The site on this Salmonella enterica GIY-YIG nuclease family protein posed a mixed chemical problem. Greasy side chains lay among serines, an aspartate and exposed backbone, so an antibody had to cover the former without leaving the latter short of hydrogen bonds. Every structure and binding outcome here was a prediction, with no measurement behind it.

Target sequence: MGLINELVYIIFMVMNVRFARTTGEKTYFNYIILCGGIIKIGRTANVNARLSELSFRLGIGCTLYSLFSYPSRQIACIAEKKAHEILKPYQTLPFNLKFGGSSEFFNVEPSIALSALAFTGGDIIYQHY

Starting antibody Fv: VH: QVQLVQSGGGVVQPGRSLKLSCLASGYTFSDYSMNWVKQRPGRGLEWIGRITHGDSLIHYNQDFKDRFTISRDKSKNTLYLQMNSLRPEDTAVYYCARTGAQRFEDWGQGTLVTVSS VL: DIQMTQSPSTLSASVGDRVTITCKASENIINLLSWYQQKPGKAPKLLIYGASNLQTGVPSRFSGSGSGTDFTLTISSLQPDDFATYYCGQMFNYLTTFGQGTKVEVK

This is the structural model for those sequences.
Amino acid sequence: MGLINELVYIIFMVMNVRFARTTGEKTYFNYIILCGGIIKIGRTANVNARLSELSFRLGIGCTLYSLFSYPSRQIACIAEKKAHEILKPYQTLPFNLKFGGSSEFFNVEPSIALSALAFTGGDIIYQHY
Amino acid sequence: QVQLVQSGGGVVQPGRSLKLSCLASGYTFSDYSMNWVKQRPGRGLEWIGRITHGDSLIHYNQDFKDRFTISRDKSKNTLYLQMNSLRPEDTAVYYCARTGAQRFEDWGQGTLVTVSS
Amino acid sequence: DIQMTQSPSTLSASVGDRVTITCKASENIINLLSWYQQKPGKAPKLLIYGASNLQTGVPSRFSGSGSGTDFTLTISSLQPDDFATYYCGQMFNYLTTFGQGTKVEVK
Repeated sequence: MGLINELVYIIFMVMNVRFARTTGEKTYFNYIILCGGIIKIGRTANVNARLSELSFRLGIGCTLYSLFSYPSRQIACIAEKKAHEILKPYQTLPFNLKFGGSSEFFNVEPSIALSALAFTGGDIIYQHY
Repeated sequence: QVQLVQSGGGVVQPGRSLKLSCLASGYTFSDYSMNWVKQRPGRGLEWIGRITHGDSLIHYNQDFKDRFTISRDKSKNTLYLQMNSLRPEDTAVYYCARTGAQRFEDWGQGTLVTVSS
Repeated sequence: DIQMTQSPSTLSASVGDRVTITCKASENIINLLSWYQQKPGKAPKLLIYGASNLQTGVPSRFSGSGSGTDFTLTISSLQPDDFATYYCGQMFNYLTTFGQGTKVEVK
């Protein structure tokens, strides 16, 4: 099972995972992504691109757990920052890899991450059941 | 101070249409999601739908999506509920409500719609 | 859809009583639950969000607890202003559903 096969699987999973569509104008998103038992919380303007990037960098299947939409980059940034502060005790290095963004992974139940993000603005537009 | 002032209600015959309005003030209207909530006389609250900030998404309770349309005019700070093919069971008070991070922080005063033959 | 079931439907109480209202979700909603108070002829008012966070301006005699599927609103010492109907509501995903309501009335 090589990296290319995992990317194909991840793309297939993203296509079958239900999430809200962006409808013509860019919106700003914070995501909760699952990567092999740990989670990443981050900002993006393009959820599909970010999911592909993470899966490729880590060499494993990553899946979207939650997606929040925001009216501006500034509001999304505030929400992300507060969630990272709450989750700092759970911070972990993904698979012992150092790279840009590797400090934004957390060894925590996804439901705790959801709670840390949900109450600082934004709308849930996708939630994995 | 956030204010949501509603208008557009009244008595209508079955099969007709009606458009409700909700005028918002005291906050940046486009930064918040807005909702409509139905309450039949003597009954509980029933969520109709939500239009997200920036108008990018509209989510509906499936019971209403065929006949009811949510929209807003950001230049007028006004939220709308278009109700088509009205039925006697649509007789209710209709509330607009502003979403603040997974909760309904502010509510309009309600608009009575009566559908009678 | 996630169904919200409140109990009791009606509750008779006296001023000073401790009042407990429960809300059950048909699915795990974590803590994405709010409580609202509504008086006759008035719009609902937010009391508690995130299951346990008291909204600004709400008296401290109101409290909320629970997570997952089982939630409780407690009024520690009922006041005359607290006779009203109470609703739980969930916003776990992009949908919202309310409980059927609990009317708290004078004994």

Residues are numbered sequentially along each chain, not by an antibody scheme. Those marked heavy or light belong to the binder. A script chose the swaps, applying each set to the running best.

## Design 1: light N31R/G50Q

Light N31 hydrogen-bonded to target S115 and rested against target F119, which light G50 grazed. Adding N31R/G50Q was predicted to make binding far weaker. No reliable pose emerged. A lost hydrogen bond or crowding by the longer side chains may have been responsible.

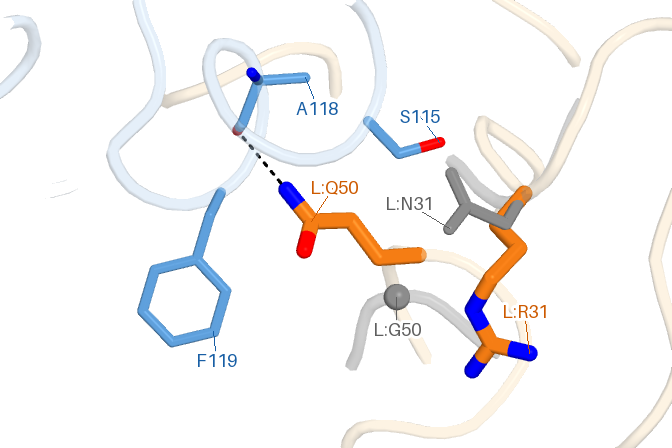
Light N31R/G50Q near target S115, A118 and F119, with old side chains gray, new ones orange and target residues blue. Each close-up shows one of several predicted models, with close polar atoms joined by dashes; some don't hold up in repeat predictions, and the text doesn't count them.

## Design 2: heavy S56A, light I30V

Heavy S56 brushed target R21 and T27, while light I30 leaned on target S111. With S56A/I30V, the computed outcome for binding was an improvement, and this became the running best.

Heavy A56 only skimmed target F19 and A20. Light V30 kept target S111 and added target L114, which light F92 now also reached. The shorter valine may have let the light chain settle against this helix, though the swaps were not tested separately.

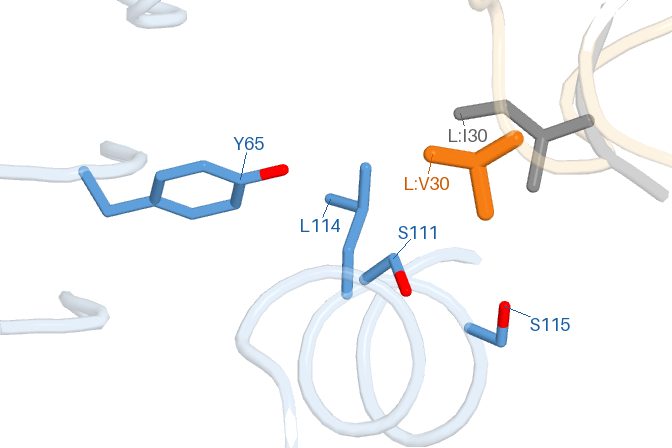
Light I30V beside target Y65, S111, L114 and S115.

## Design 3: heavy G54P, light G50D

Heavy G54 lay at the edge of target E25, and light G50 at the edge of target F119. The binder was altered by G54P/G50D, and its modelled grip was greatly loosened. It could not be placed with confidence. Proline may have strained the loop, or aspartate may have put an unpaired charge beside the aromatic ring.

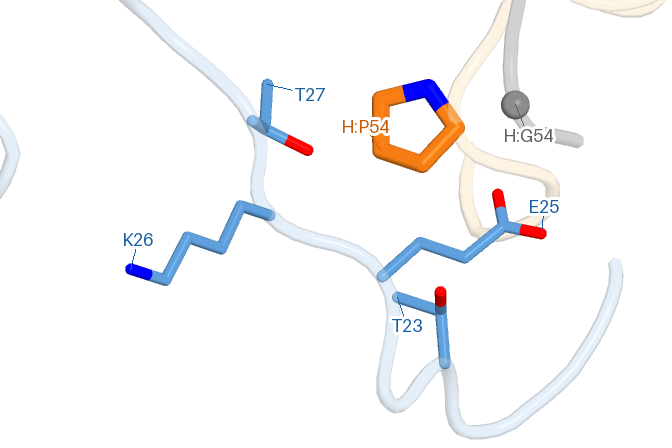
Heavy G54P laid onto the earlier pose, near target T23, E25, K26 and T27.

## Design 4: heavy D31I

Heavy D31 sat against target P71. With D31I adopted, the target was expected to be held far more weakly. No dependable pose was found. Isoleucine might seem a natural partner for proline, and the old contact did not explain the loss.

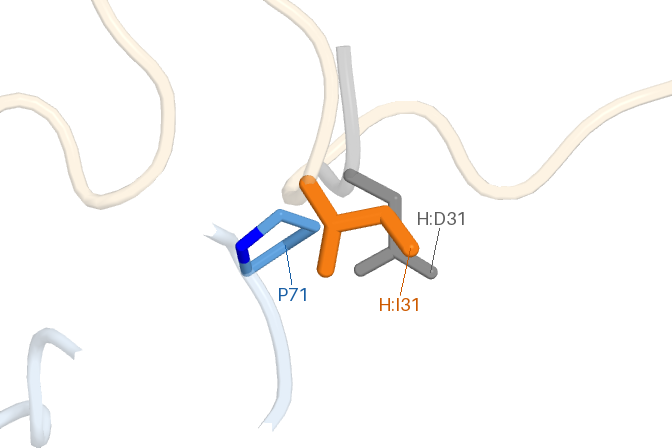
Heavy D31I laid onto the earlier pose, beside target P71.

## Design 5: heavy S33D

Heavy S33 hydrogen-bonded to target D123. The S33D variant, set against the running best, was a far weaker predicted binder, with no convincing pose. Replacing a hydroxyl donor with a carboxylate probably turned that hydrogen bond into repulsion between two acids.

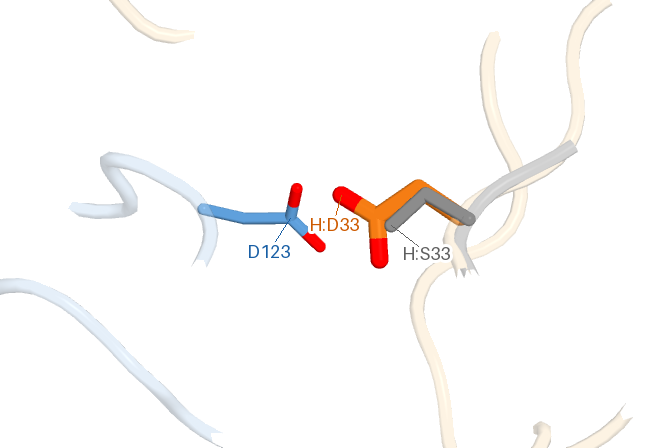
Heavy S33D laid onto the earlier pose, beside target D123.

## Design 6: heavy S33R/A56G

Heavy S33 still held target D123, and heavy A56 skimmed target F19 and A20. Adding S33R/A56G was predicted to weaken binding greatly.

The antibody took a different pose, where heavy R33 lay against target Y90, hydrogen-bonded to the backbone of target N107 and formed a salt bridge with target E109. Heavy G56 had no steady partner. Although the second swap clouded the comparison, the results with both charges suggested that the original site suited a small, neutral donor.

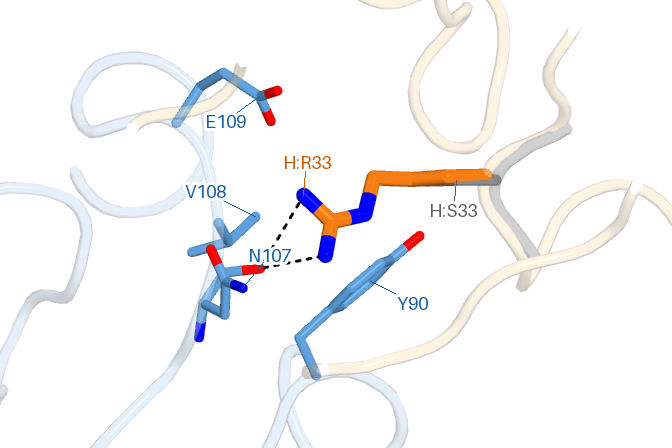
Heavy S33R near target Y90, N107 and E109, with the old binder laid onto the new pose.

## Design 7: light N31I/Y49L

Light N31 and Y49 both pressed on target F119, and the asparagine also hydrogen-bonded to target S115. After N31I/Y49L, the computed outcome was a steep decline in binding, with no trustworthy pose. Isoleucine could not supply that bond and leucine lacked tyrosine's flat ring, so either loss might have mattered.

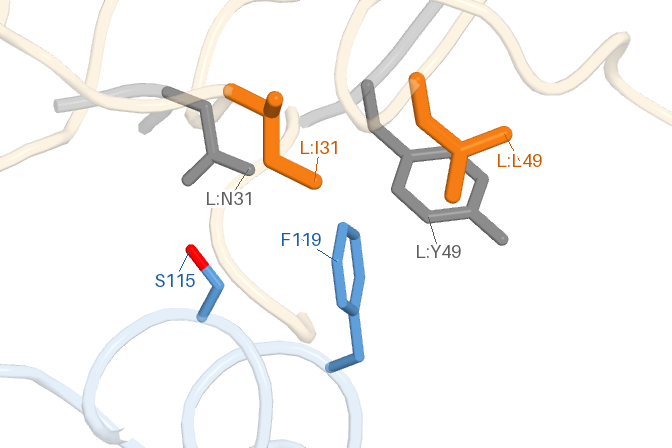
Light N31I/Y49L with target S115 and F119.

## Design 8: heavy D55N

Heavy D55 made glancing contact with target A20. The binder was altered by D55N, and its predicted grip tightened, giving a new running best. Heavy N55 only grazed target E25. Removing a negative charge near that glutamate plausibly eased repulsion while preserving the side chain's size.

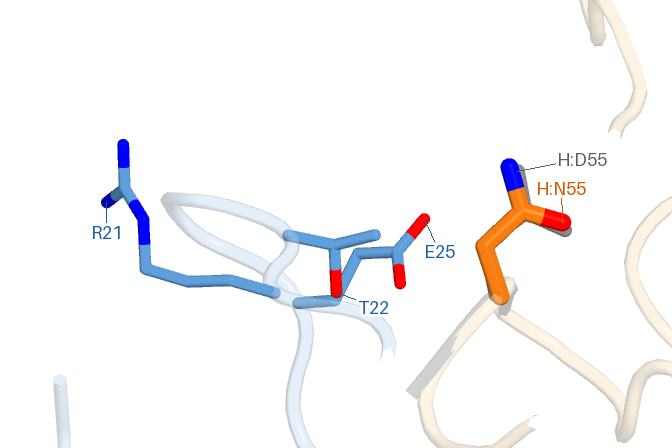
Heavy D55N near target R21, T22 and E25.

## Design 9: heavy N55S, light Y94P

Heavy N55 grazed target E25, and light Y94 lay against target I125. With N55S/Y94P adopted, the target was expected to be held more tightly, and both swaps were carried forward.

Heavy S55 made a backbone hydrogen bond with target T23, while light P94 kept the contact with target I125. The gain could have come from the new bond, from proline stiffening its loop, or from both.

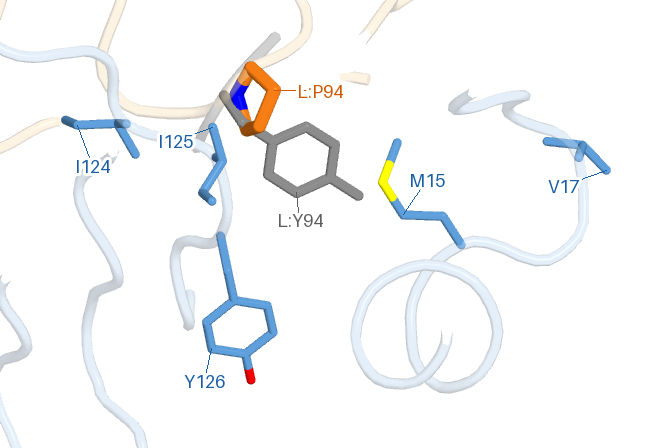
Light Y94P among target M15, V17, I124, I125 and Y126.

## Design 10: heavy G54R/R103F

Heavy G54 and R103 had only marginal contacts, with target E25 and F119 respectively. The G54R/R103F variant was a far weaker predicted binder than the running best. The tempting pairings, arginine with an acid and one ring with another, yielded no reliable pose. As in design 3, the heavy loop may have needed glycine's flexibility, but neither design isolated that swap.

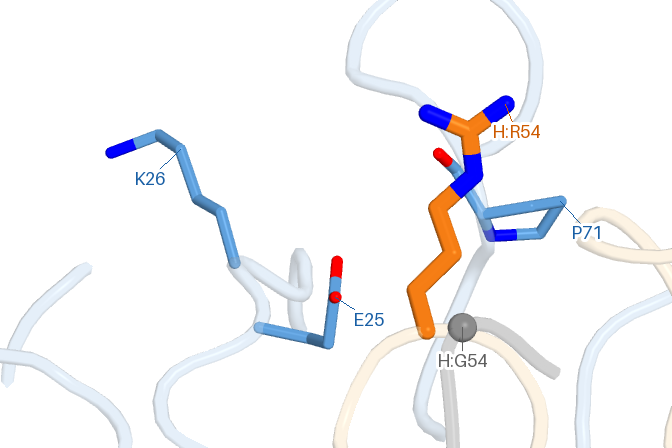
Heavy G54R laid onto the earlier pose, near target E25, K26 and P71.

## Design 11: heavy A101V, light P94Y

Heavy A101 nestled against target F119, and light P94 against target I125. Adding A101V/P94Y was predicted to make binding far weaker, and the pose became uncertain. Earlier designs had accommodated light Y94, so suspicion fell mainly on valine's branched side chain crowding a tight spot.

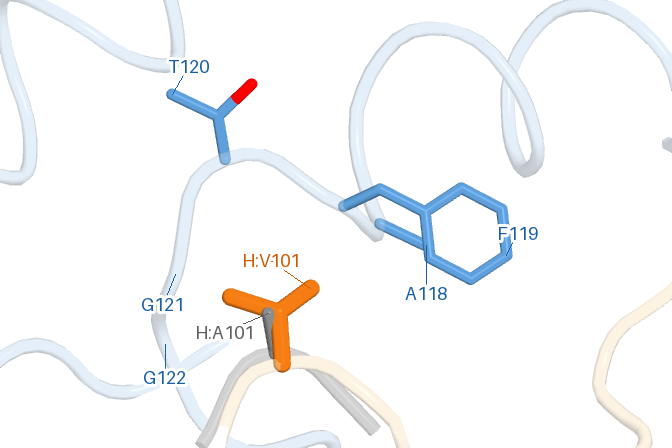
Heavy A101V laid onto the earlier pose, along target A118 through G122.

## Design 12: heavy H53S/A101T

Heavy H53 hydrogen-bonded to target S69 and to the backbone of target S69 and Y70, packing among these and target P71 and D123. Heavy A101 touched target F119. With H53S/A101T, the modelled outcome was a sharp decline in binding, without a credible pose. Serine was probably too short to replace histidine's network, and threonine may have crowded its neighbours as valine could.

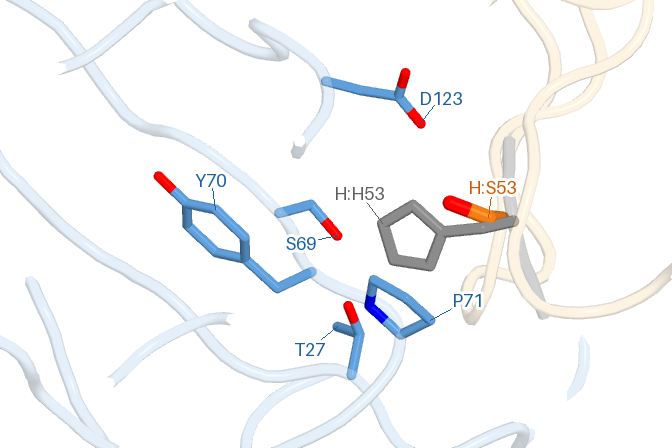
Heavy H53S laid onto the earlier pose, near target S69, Y70, P71 and D123.

## Design 13: light E27M/L32F

Light E27 rested on target Y129, and light L32 on target L114 and F119. The binder was altered by E27M/L32F, and its computed grip was much loosened.

Both new residues kept those partners, and light F32 added target A118, but the pose shifted. Heavy Q102 lost its hydrogen bond to the backbone of target A118 and its packing with target I124, while light I2 lost target Y129. The larger ring may have gained its local contact by displacing others.

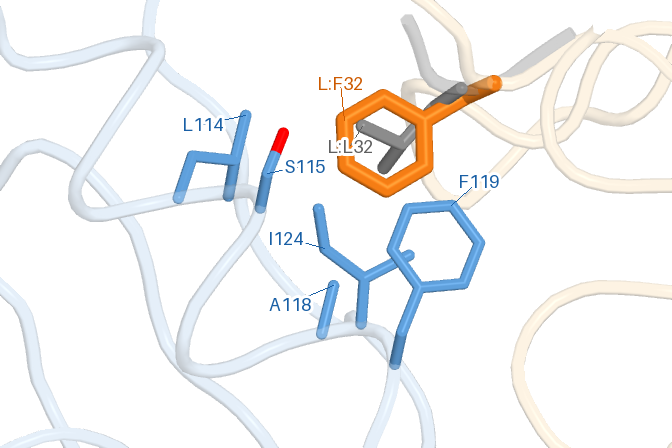
Light L32F among target L114, S115, A118, F119 and I124.

## Design 14: heavy A56S

Heavy A56 now brushed target I4, R21, T22, T23, E25 and T27. With A56S adopted, the target was expected to be held about equally tightly, so the running best kept alanine.

Heavy S56 skimmed target T23, E25 and T27, and light N93 lost its packing with target Y129. This neutral reversal hinted that light I30V had supplied the gain in design 2, although the surroundings had since changed.

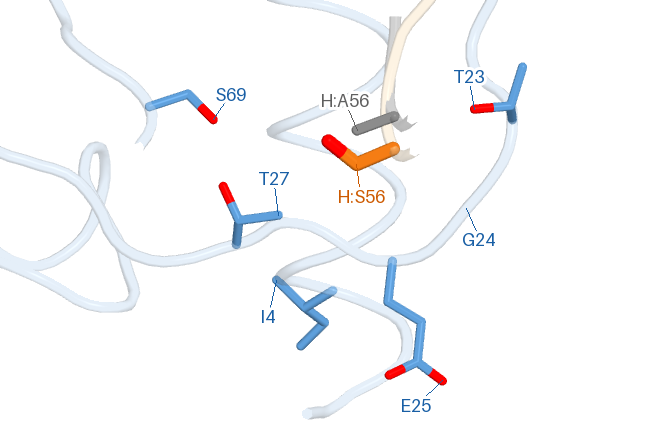
Heavy A56S near target I4, T23, E25 and T27.

## Design 15: heavy H53I/A56H

Heavy H53 held its hydrogen bonds to target S69 and Y70, while heavy A56 lay loosely by the loop around target T23. The H53I/A56H variant was a far weaker predicted binder than the running best and could not be placed reliably. Isoleucine offered bulk but no side-chain hydrogen bonds, which again suggested that histidine's polar ring mattered. Crowding by heavy H56 could also have contributed.

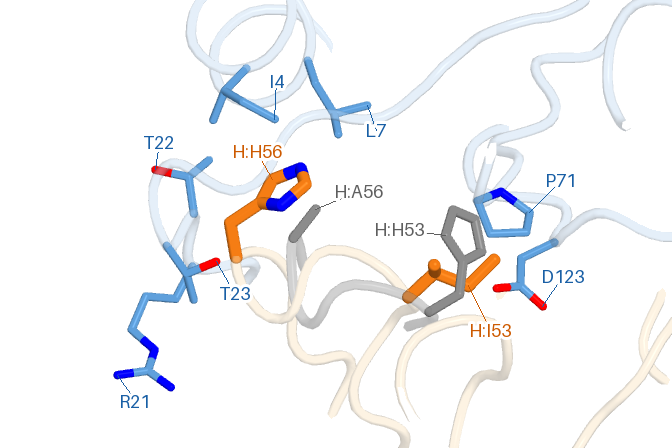
Heavy H53I/A56H laid onto the earlier pose, near target R21, T23, P71 and D123.

## What the target wanted

The overall best was design 9, carrying heavy D55S/S56A and light I30V/Y94P. It was predicted to bind far better than the start, with a confidently modelled interface.

Final sequence: VH: QVQLVQSGGGVVQPGRSLKLSCLASGYTFSDYSMNWVKQRPGRGLEWIGRITHGSALIHYNQDFKDRFTISRDKSKNTLYLQMNSLRPEDTAVYYCARTGAQRFEDWGQGTLVTVSS VL: DIQMTQSPSTLSASVGDRVTITCKASENIVNLLSWYQQKPGKAPKLLIYGASNLQTGVPSRFSGSGSGTDFTLTISSLQPDDFATYYCGQMFNPLTTFGQGTKVEVK

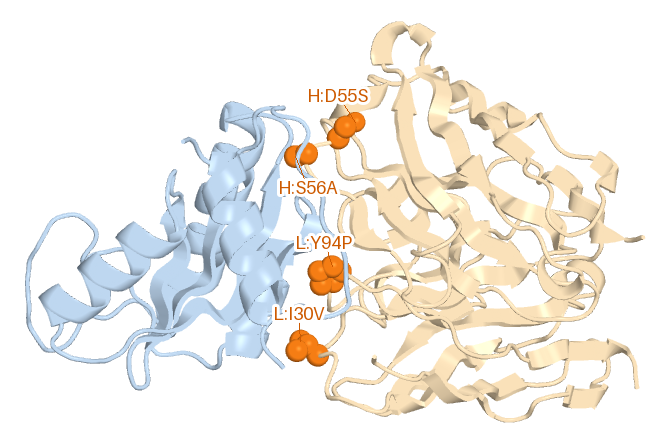
The final complex, with the target pale blue, the binder pale orange and side chains that differ from the start as orange spheres.

The predictions favored keeping the polar anchors: histidine at heavy 53 for target S69 and Y70, a small hydroxyl at heavy 33 for target D123, glutamine at heavy 102 for the backbone of target A118 and G122, and asparagine at light 31 for target S115. They also favored a close nonpolar fit, with heavy A101 and light L32 and Y49 around target F119, light V30 and F92 on target L114, and heavy L57 and light P94 on target I125.

The predicted gains came with side chains of similar or smaller size, including a neutral polar residue at heavy 55 near target E25. Things to avoid were charge at heavy 33, isoleucine at heavy 31 and, on the less certain evidence of paired swaps, replacing heavy G54 or light G50 or adding bulk around target F119.